# Reading a Nanobody Interface on a Fig Jacalin-Type Lectin Domain

The target was a jacalin-type lectin domain-containing protein from the fig, *Ficus carica*; the sequence shown may be one domain of it. The binder was a nanobody, a single antibody domain that contacts its target mainly through three loops, CDR1, CDR2 and CDR3. Every structure and every outcome described here was computed by a prediction model, and none has been tested at the bench.

Target sequence: MYIAKVGPWGGSGGRAWDDKSHTGINTIYLSHGDCIGSFQVIYRNQGSQPIIGVKHQCGADGFKDETIGLGVGEVIVKVSGYFGSARQHTVVRSLTFTTNRRTYGPYGKQEGEHFDFPIQRGVIVGFFGATGDVLDSIGFHLSC

Starting nanobody sequence: EVQLVESGGGLVQAGGSLRLSCVASGINFSEAALAWYRQPPGNERDWVATIFRERTFYADSVKGRFTVSRDNAKNTLYLQMNSLEPEDTATYYCWDKDSDIWGQGTLVTVSS

Residues are numbered sequentially along each chain as shown, not by an antibody numbering scheme.

## The site

The modelled site combined two kinds of surface. Target strands offered Asn26, Thr27, Tyr29, Gln40 and Ile42, a mixture of polar groups and greasy or aromatic faces. A neighbouring target loop offered Ser48, Gln49, Pro50 and Ile52.

The binder's CDR2 lay over the strands. Its Phe52 packed on target Tyr29, Gln40, Ile42 and Ile52, and its Phe57 on Asn26, Ile42 and Pro50. Binder Arg53 lay against Tyr29, Glu54 hydrogen-bonded to Tyr29, and Arg55 hydrogen-bonded to Asn26 and Thr27. Over the target loop, the framework residue Tyr37 hydrogen-bonded to Gln49, while Trp47 packed on Ser48, Gln49 and Pro50. Lys97 in CDR3 reached Ile52, both packing on it and hydrogen-bonding to its backbone.

## CDR2 over the strands

The first candidate carried R53Y and R55N. In the parent sequence, Arg53 packed on target Tyr29, and Arg55 hydrogen-bonded to Asn26 and Thr27. What happened to predicted binding with R53Y and R55N was that it went down. Tyr53 still packed on Tyr29. Asn55 hydrogen-bonded to Tyr29 instead and touched Ile42, while the binder's Glu54 lost its own bond to Tyr29. A possible reason is that no new hydrogen bond replaced those to Asn26 and Thr27, but the pair cannot be separated. The parent sequence was unchanged.

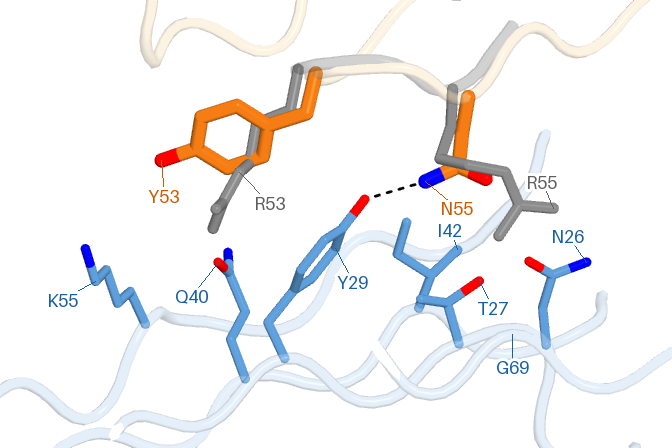
Close-up of R53Y and R55N, with the old side chains in gray, the new ones in orange and target residues, including Asn26, Thr27 and Tyr29, in blue. Here and below, any dashes link polar atoms that lie close in one sampled model; the text goes by what most predictions agree on, which may be fewer bonds.

The next candidate combined T50L, R55S and F57Y. Thr50 had made only slight contact with target Gln49 and Pro50, Arg55 bonded to Asn26 and Thr27, and Phe57 packed on Asn26, Ile42 and Pro50. By prediction, the T50L, R55S, F57Y candidate looked like an improvement. Leu50 now packed on Gln49, Pro50 and Ile52. Ser55 hydrogen-bonded to Tyr29, and Tyr57 kept the packing of Phe57 while adding a hydrogen bond to Thr27. Nearby, Phe52 gained a backbone hydrogen bond to Tyr29, and Glu54 exchanged its bond to Tyr29 for bonding and packing at Thr67. The added greasy contact and the tyrosine's hydroxyl plausibly helped, though their shares are unknown. All three substitutions entered the parent sequence.

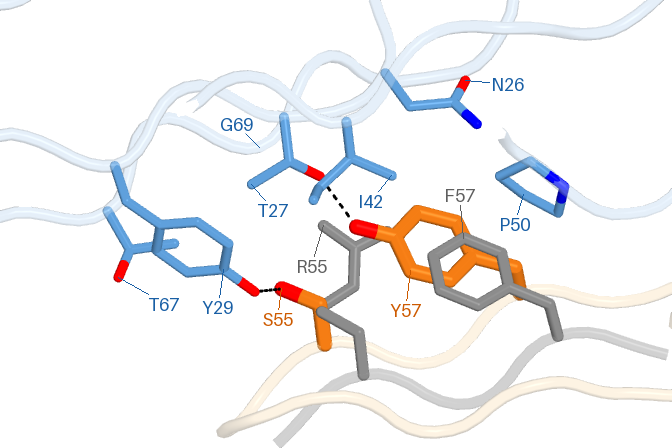
Close-up of F57Y and R55S beside target residues Asn26, Thr27, Tyr29, Ile42 and Pro50.

## CDR1 and the centre of CDR2

A33F and R53L were then introduced together. Ala33, in CDR1, just reached target Ile52. Arg53 packed on Tyr29 and hydrogen-bonded to Gln40, although it also sat close to Lys55, which carries the same positive charge. Against the parent sequence, the A33F, R53L candidate lost on predicted affinity by a wide margin. The model did not settle on a reliable placement, so no new contacts can be described. Leucine cannot form the side-chain hydrogen bond that arginine made to Gln40, which may have contributed, as may the bulk of Phe33. Neither substitution was kept.

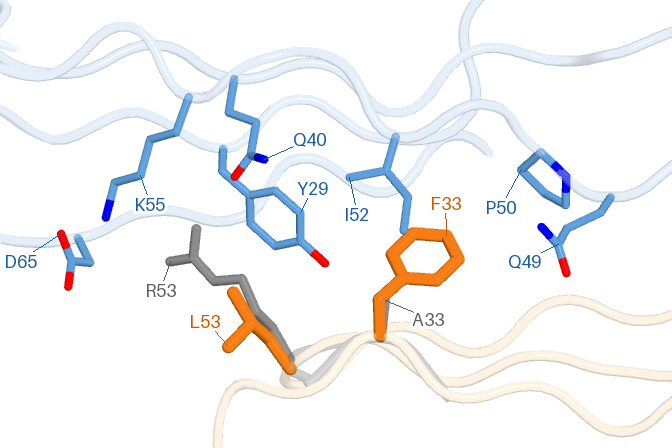
Close-up of R53L and A33F laid onto the earlier design's pose, near target Tyr29, Gln40, Ile52 and Lys55.

## The two flanks of CDR2

The next candidate paired L50R with Y57W. Leu50 packed on target Gln49, Pro50 and Ile52, while Tyr57 packed on Asn26, Ile42 and Pro50 and hydrogen-bonded to Thr27. The L50R, Y57W candidate was predicted to bind far more weakly than the parent sequence. Its placement was too uncertain for contacts to be read. One inference is that a charged arginine suited the greasy surface of Pro50 and Ile52 poorly; the larger tryptophan may also have fitted badly. The parent sequence stood.

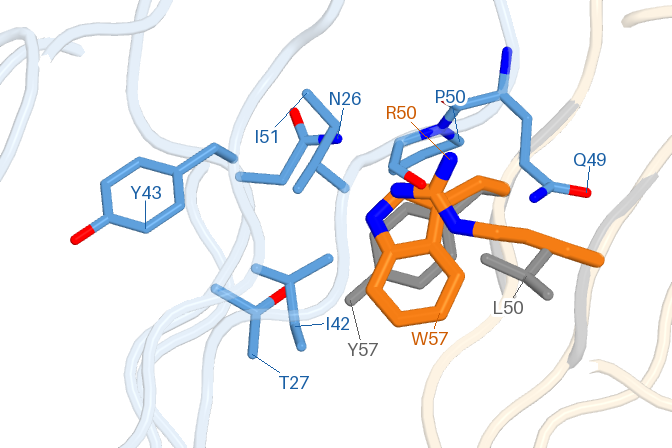
Close-up of L50R and Y57W laid onto the earlier design's pose, near target Asn26, Thr27, Ile42, Gln49 and Pro50.

E54D and D100K came next. Glu54 hydrogen-bonded to and packed on target Thr67, whereas Asp100, in CDR3, had no lasting contact with the target. What happened to predicted binding with E54D and D100K was that it went up. Asp54 kept both contacts with Thr67, and Lys100 remained without a steady partner. The contacts therefore do not explain the gain or show which substitution produced it. Asp54 and Lys100 both joined the parent sequence.

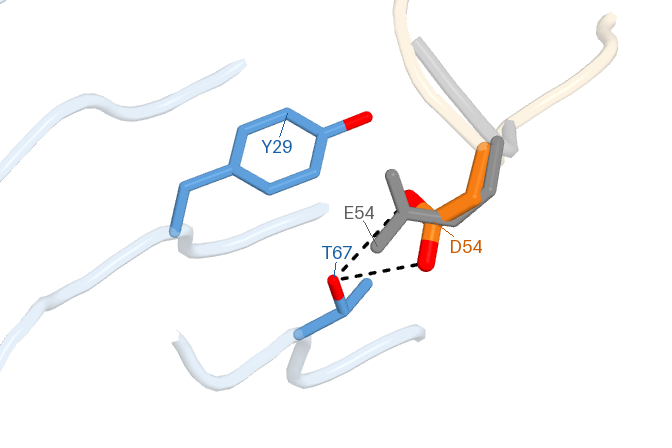
Close-up of E54D beside target residues Tyr29 and Thr67.

The following candidate carried D54S and Y57R. Asp54 held Thr67 of the target, and Tyr57 packed on Asn26, Ile42 and Pro50 while hydrogen-bonding to Thr27. By prediction, the D54S, Y57R candidate looked like a large step backward. No dependable arrangement emerged from which to read new contacts. Arginine has no aromatic ring to lay against Ile42 and Pro50, a likely handicap, but the change at position 54 may have mattered too. Asp54 and Tyr57 stayed.

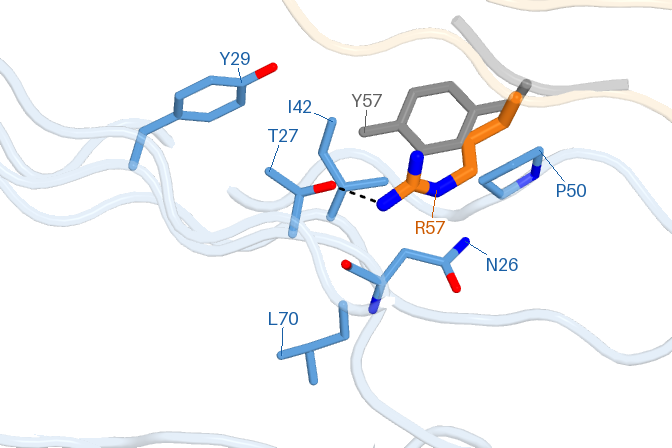
Close-up of Y57R beside target residues Asn26, Thr27, Ile42 and Pro50.

## CDR3 at the target loop

K97D was made alone. In the parent sequence, Lys97 packed on target Ile52. Against the parent sequence, the K97D candidate won on predicted affinity. Asp97 left Ile52 and hydrogen-bonded to Gln49. Binder Ala33 now packed on Ile52, and Trp95 also hydrogen-bonded to Gln49. The likely reason is a better match of polarity: a short polar side chain faced polar Gln49, and small, nonpolar Ala33 met Ile52. Asp97 was carried forward.

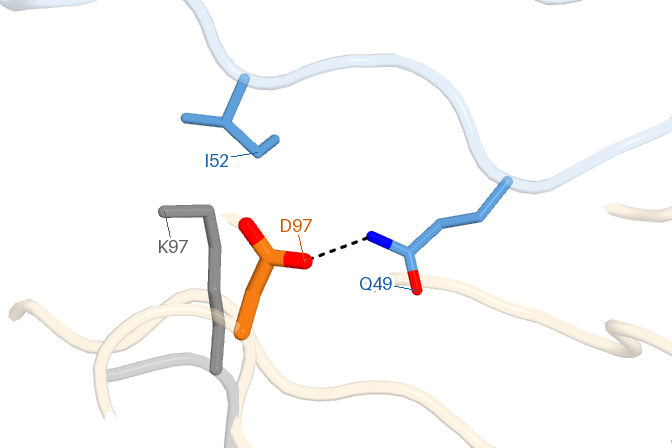
Close-up of K97D beside target residues Gln49 and Ile52.

## Arg53 beside Lys55

R53D, another single substitution, reversed the charge at position 53. Arg53 packed on target Tyr29, hydrogen-bonded to Gln40 and lay near the like-charged Lys55. The R53D candidate was predicted to bind far more weakly than the parent sequence. No trustworthy pose was available to show what Asp53 touched. On charge alone, aspartate beside Lys55 might have seemed attractive. The result suggests that arginine's longer side chain, able to cover Tyr29 and reach Gln40, mattered more. Arg53 was retained.

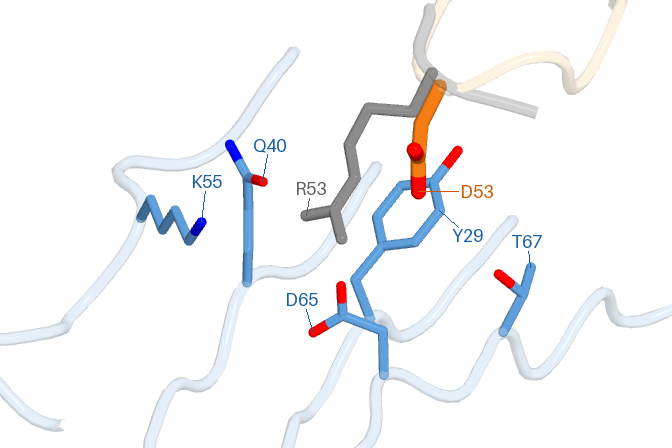
Close-up of R53D laid onto the earlier design's pose, near target Tyr29, Gln40 and Lys55.

## The polar contact at position 97

D97N removed a negative charge while barely altering the side chain's size. Asp97 had hydrogen-bonded to target Gln49. What happened to predicted binding with D97N was that it stayed put. Asn97 made the same hydrogen bond, which suggests that polarity at this position counted for more than charge. With no gain to carry forward, the parent sequence kept Asp97.

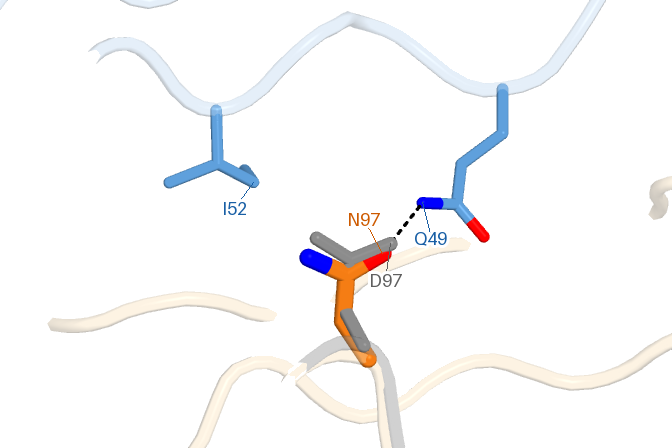
Close-up of D97N beside target residues Gln49 and Ile52.

## Phe52 and its neighbours

F52V and R53H were tried together. Phe52 packed on target Tyr29, Gln40, Ile42 and Ile52 and made a backbone hydrogen bond to Tyr29. Arg53 packed on Tyr29 and bonded to Gln40 near Lys55. By prediction, the F52V, R53H candidate looked like a large step backward. Val52 kept the backbone bond but packed only on Ile42, while His53 still packed on Tyr29 and bonded to Gln40. The whole pose shifted, and binder residues Ala33 and Trp95 lost their contacts with Ile52 and Gln49. Valine's smaller, non-aromatic side chain probably left part of the surface uncovered, although histidine's share is unresolved. Phe52 and Arg53 remained.

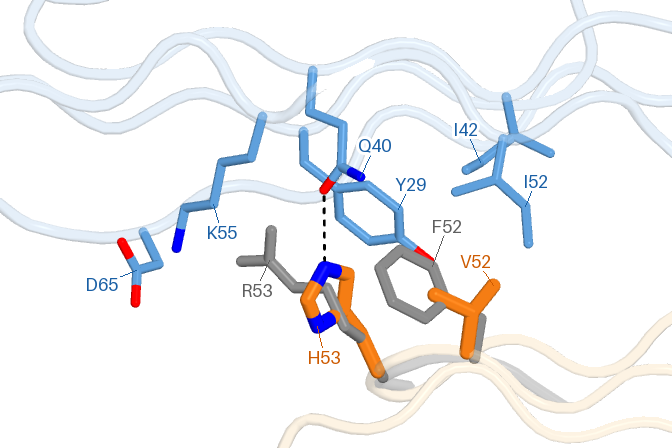
Close-up of F52V and R53H beside target residues Tyr29, Gln40, Ile42, Ile52 and Lys55.

Another candidate joined R53K, S55E and D97P. Arg53 had the contacts just described, Ser55 hydrogen-bonded to target Tyr29, and Asp97 hydrogen-bonded to Gln49. Against the parent sequence, the R53K, S55E, D97P candidate lost on predicted affinity. Lys53 preserved its predecessor's contacts, including the proximity to Lys55. Glu55 packed on Thr67 rather than bonding to Tyr29, a bond that binder Asp54 now made. Pro97 only grazed Gln49, and Tyr37 no longer packed there. Proline's side chain cannot hydrogen-bond, so the weakened hold on Gln49 is a plausible cause, but not an isolated one. None of the three was adopted.

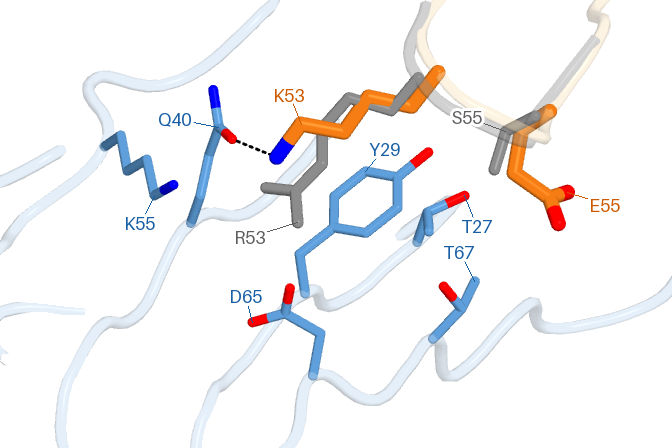
Close-up of R53K and S55E beside target residues Tyr29, Gln40, Lys55 and Thr67.

## Ala33, Leu50 and the loop

A33Y and L50I tested side-chain size and shape. Ala33 packed on target Ile52, and Leu50 packed on Gln49 and Pro50. The A33Y, L50I candidate was predicted to bind far more weakly than the parent sequence. Again, the model gave no pose firm enough to interpret. Tyrosine is much larger than alanine and may have crowded the contact with Ile52; isoleucine is as greasy as leucine but differently branched, and its effect cannot be separated. Ala33 and Leu50 were kept.

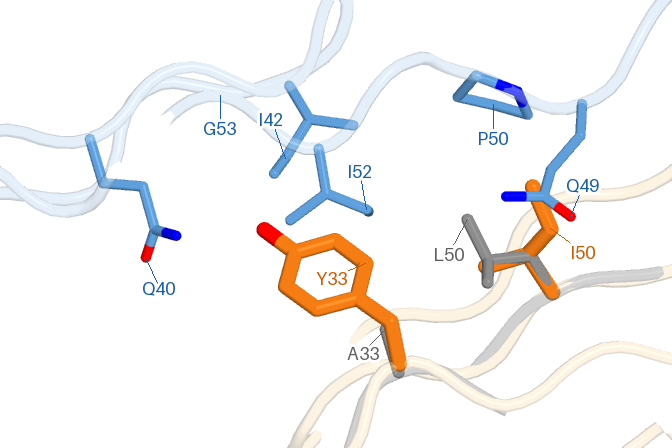
Close-up of A33Y and L50I laid onto the earlier design's pose, near target Gln49, Pro50 and Ile52.

L50T, S55P and D97Y followed. Leu50 packed on target Gln49 and Pro50, Ser55 hydrogen-bonded to Tyr29, and Asp97 hydrogen-bonded to Gln49. What happened to predicted binding with L50T, S55P and D97Y was that it went down sharply. Tyr97 packed on Gln49 and Ile52 and hydrogen-bonded to the backbone of Pro50. Thr50, however, touched only Pro50, and Pro55 packed on Tyr29 without the serine's bond. Elsewhere on the binder, Tyr37 lost its packing on Gln49, Arg53 its bond to Gln40, and Asp54 its bond to Thr67. The new tyrosine contacts apparently did not repay these losses. The parent sequence was unaltered.

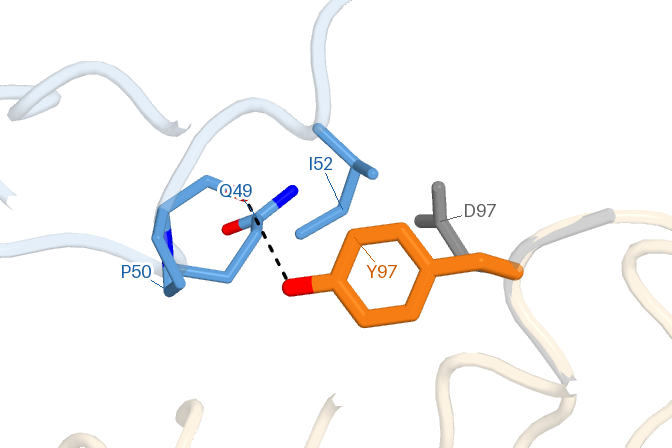
Close-up of D97Y beside target residues Gln49, Pro50 and Ile52.

A35H and D97T were examined next. Ala35, in CDR1, made only marginal contact with target Gln49, to which Asp97 hydrogen-bonded. By prediction, the A35H, D97T candidate looked like a large step backward. His35 packed on Gln49, but Thr97 had no steady contact. Binder Tyr37 and Leu50 lost their packing on Gln49, and Ala33 its packing on Ile52. The bulkier histidine may have displaced these neighbours, though the loss of Asp97 was tested at the same time. Both original residues stayed.

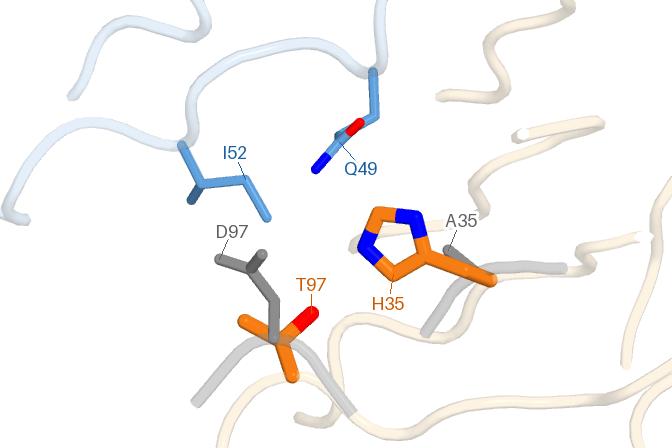
Close-up of D97T and A35H beside target residues Gln49 and Ile52.

L50T returned with S55V. Leu50 packed on target Gln49 and Pro50, and Ser55 hydrogen-bonded to Tyr29. Against the parent sequence, the L50T, S55V candidate lost on predicted affinity by a wide margin. Thr50 hydrogen-bonded to Gln49, while Val55 made only fleeting contact with Thr27, Tyr29 and Thr67. Asp54 gained a bond to Tyr29, but Tyr37 lost its packing on Gln49, Arg53 its bond to Gln40, and Trp95 its bond to Gln49. Valine's nonpolar side chain could not replace serine's hydrogen bond, a likely part of the loss. Neither substitution was kept.

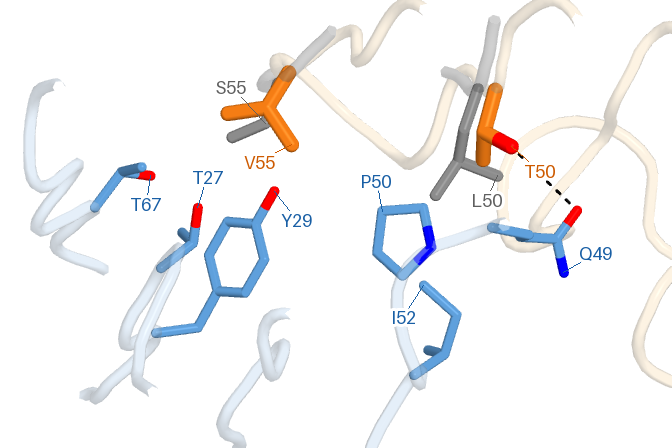
Close-up of L50T and S55V beside target residues Thr27, Tyr29, Gln49, Pro50 and Thr67.

## The complete interface

The best design overall was therefore the parent sequence reached with K97D. It carried T50L, E54D, R55S, F57Y, K97D and D100K, and its predicted binding was far stronger than that of the starting nanobody.

Final nanobody sequence: EVQLVESGGGLVQAGGSLRLSCVASGINFSEAALAWYRQPPGNERDWVALIFRDSTYYADSVKGRFTVSRDNAKNTLYLQMNSLEPEDTATYYCWDDDSKIWGQGTLVTVSS

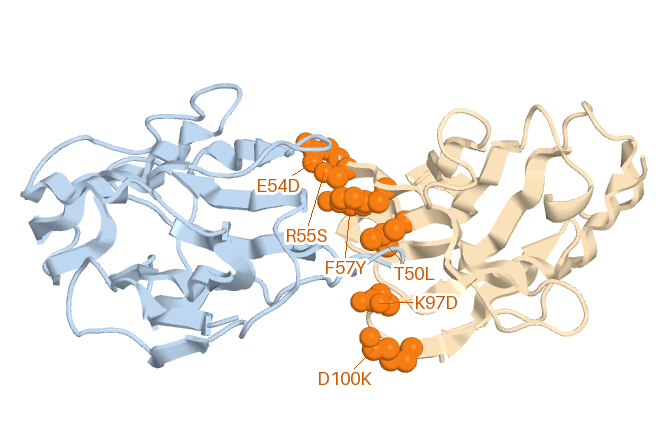
The whole final complex, with the target in pale blue, the binder in pale orange and the side chains that differ from the start shown as orange spheres.

## What this target wants from a binder

Over the target's strands, the predictions favored an aromatic, greasy centre with polar contacts around it. Phe52 covered Tyr29, Gln40, Ile42 and Ile52, and the smaller valine fared badly, though alongside another change. At position 57, tyrosine offered both a ring and a hydrogen bond to Thr27; tryptophan and arginine appeared only in losing pairs. Arg53 was the favored residue beside Tyr29 and Gln40. Aspartate failed there on its own, so nearness to Lys55 was not a sufficient reason to reverse the charge.

Beside these, an acidic residue at position 54 suited Thr67, with the preference for aspartate over glutamate still uncertain. A small, polar serine at position 55 suited Tyr29; the alternatives were never tested alone.

Over the target loop, the predictions favored leucine at position 50, against Gln49 and Pro50, and a short side chain able to hydrogen-bond to Gln49 at position 97. Aspartate and asparagine served about equally there, while threonine, in a paired change, found no steady contact. Small alanines at positions 33 and 35 were the safer choice, since larger residues appeared only in losing combinations. Tyr37, Trp47 and Trp95 also contacted this loop, but were never varied.

The main things to avoid were charge at position 50, loss of the ring at positions 52 and 57, and bulk at positions 33 and 35. These cautions rest on combined changes and remain provisional. The clearest single-substitution lessons were to keep Arg53 and to place aspartate or asparagine, rather than lysine, at position 97.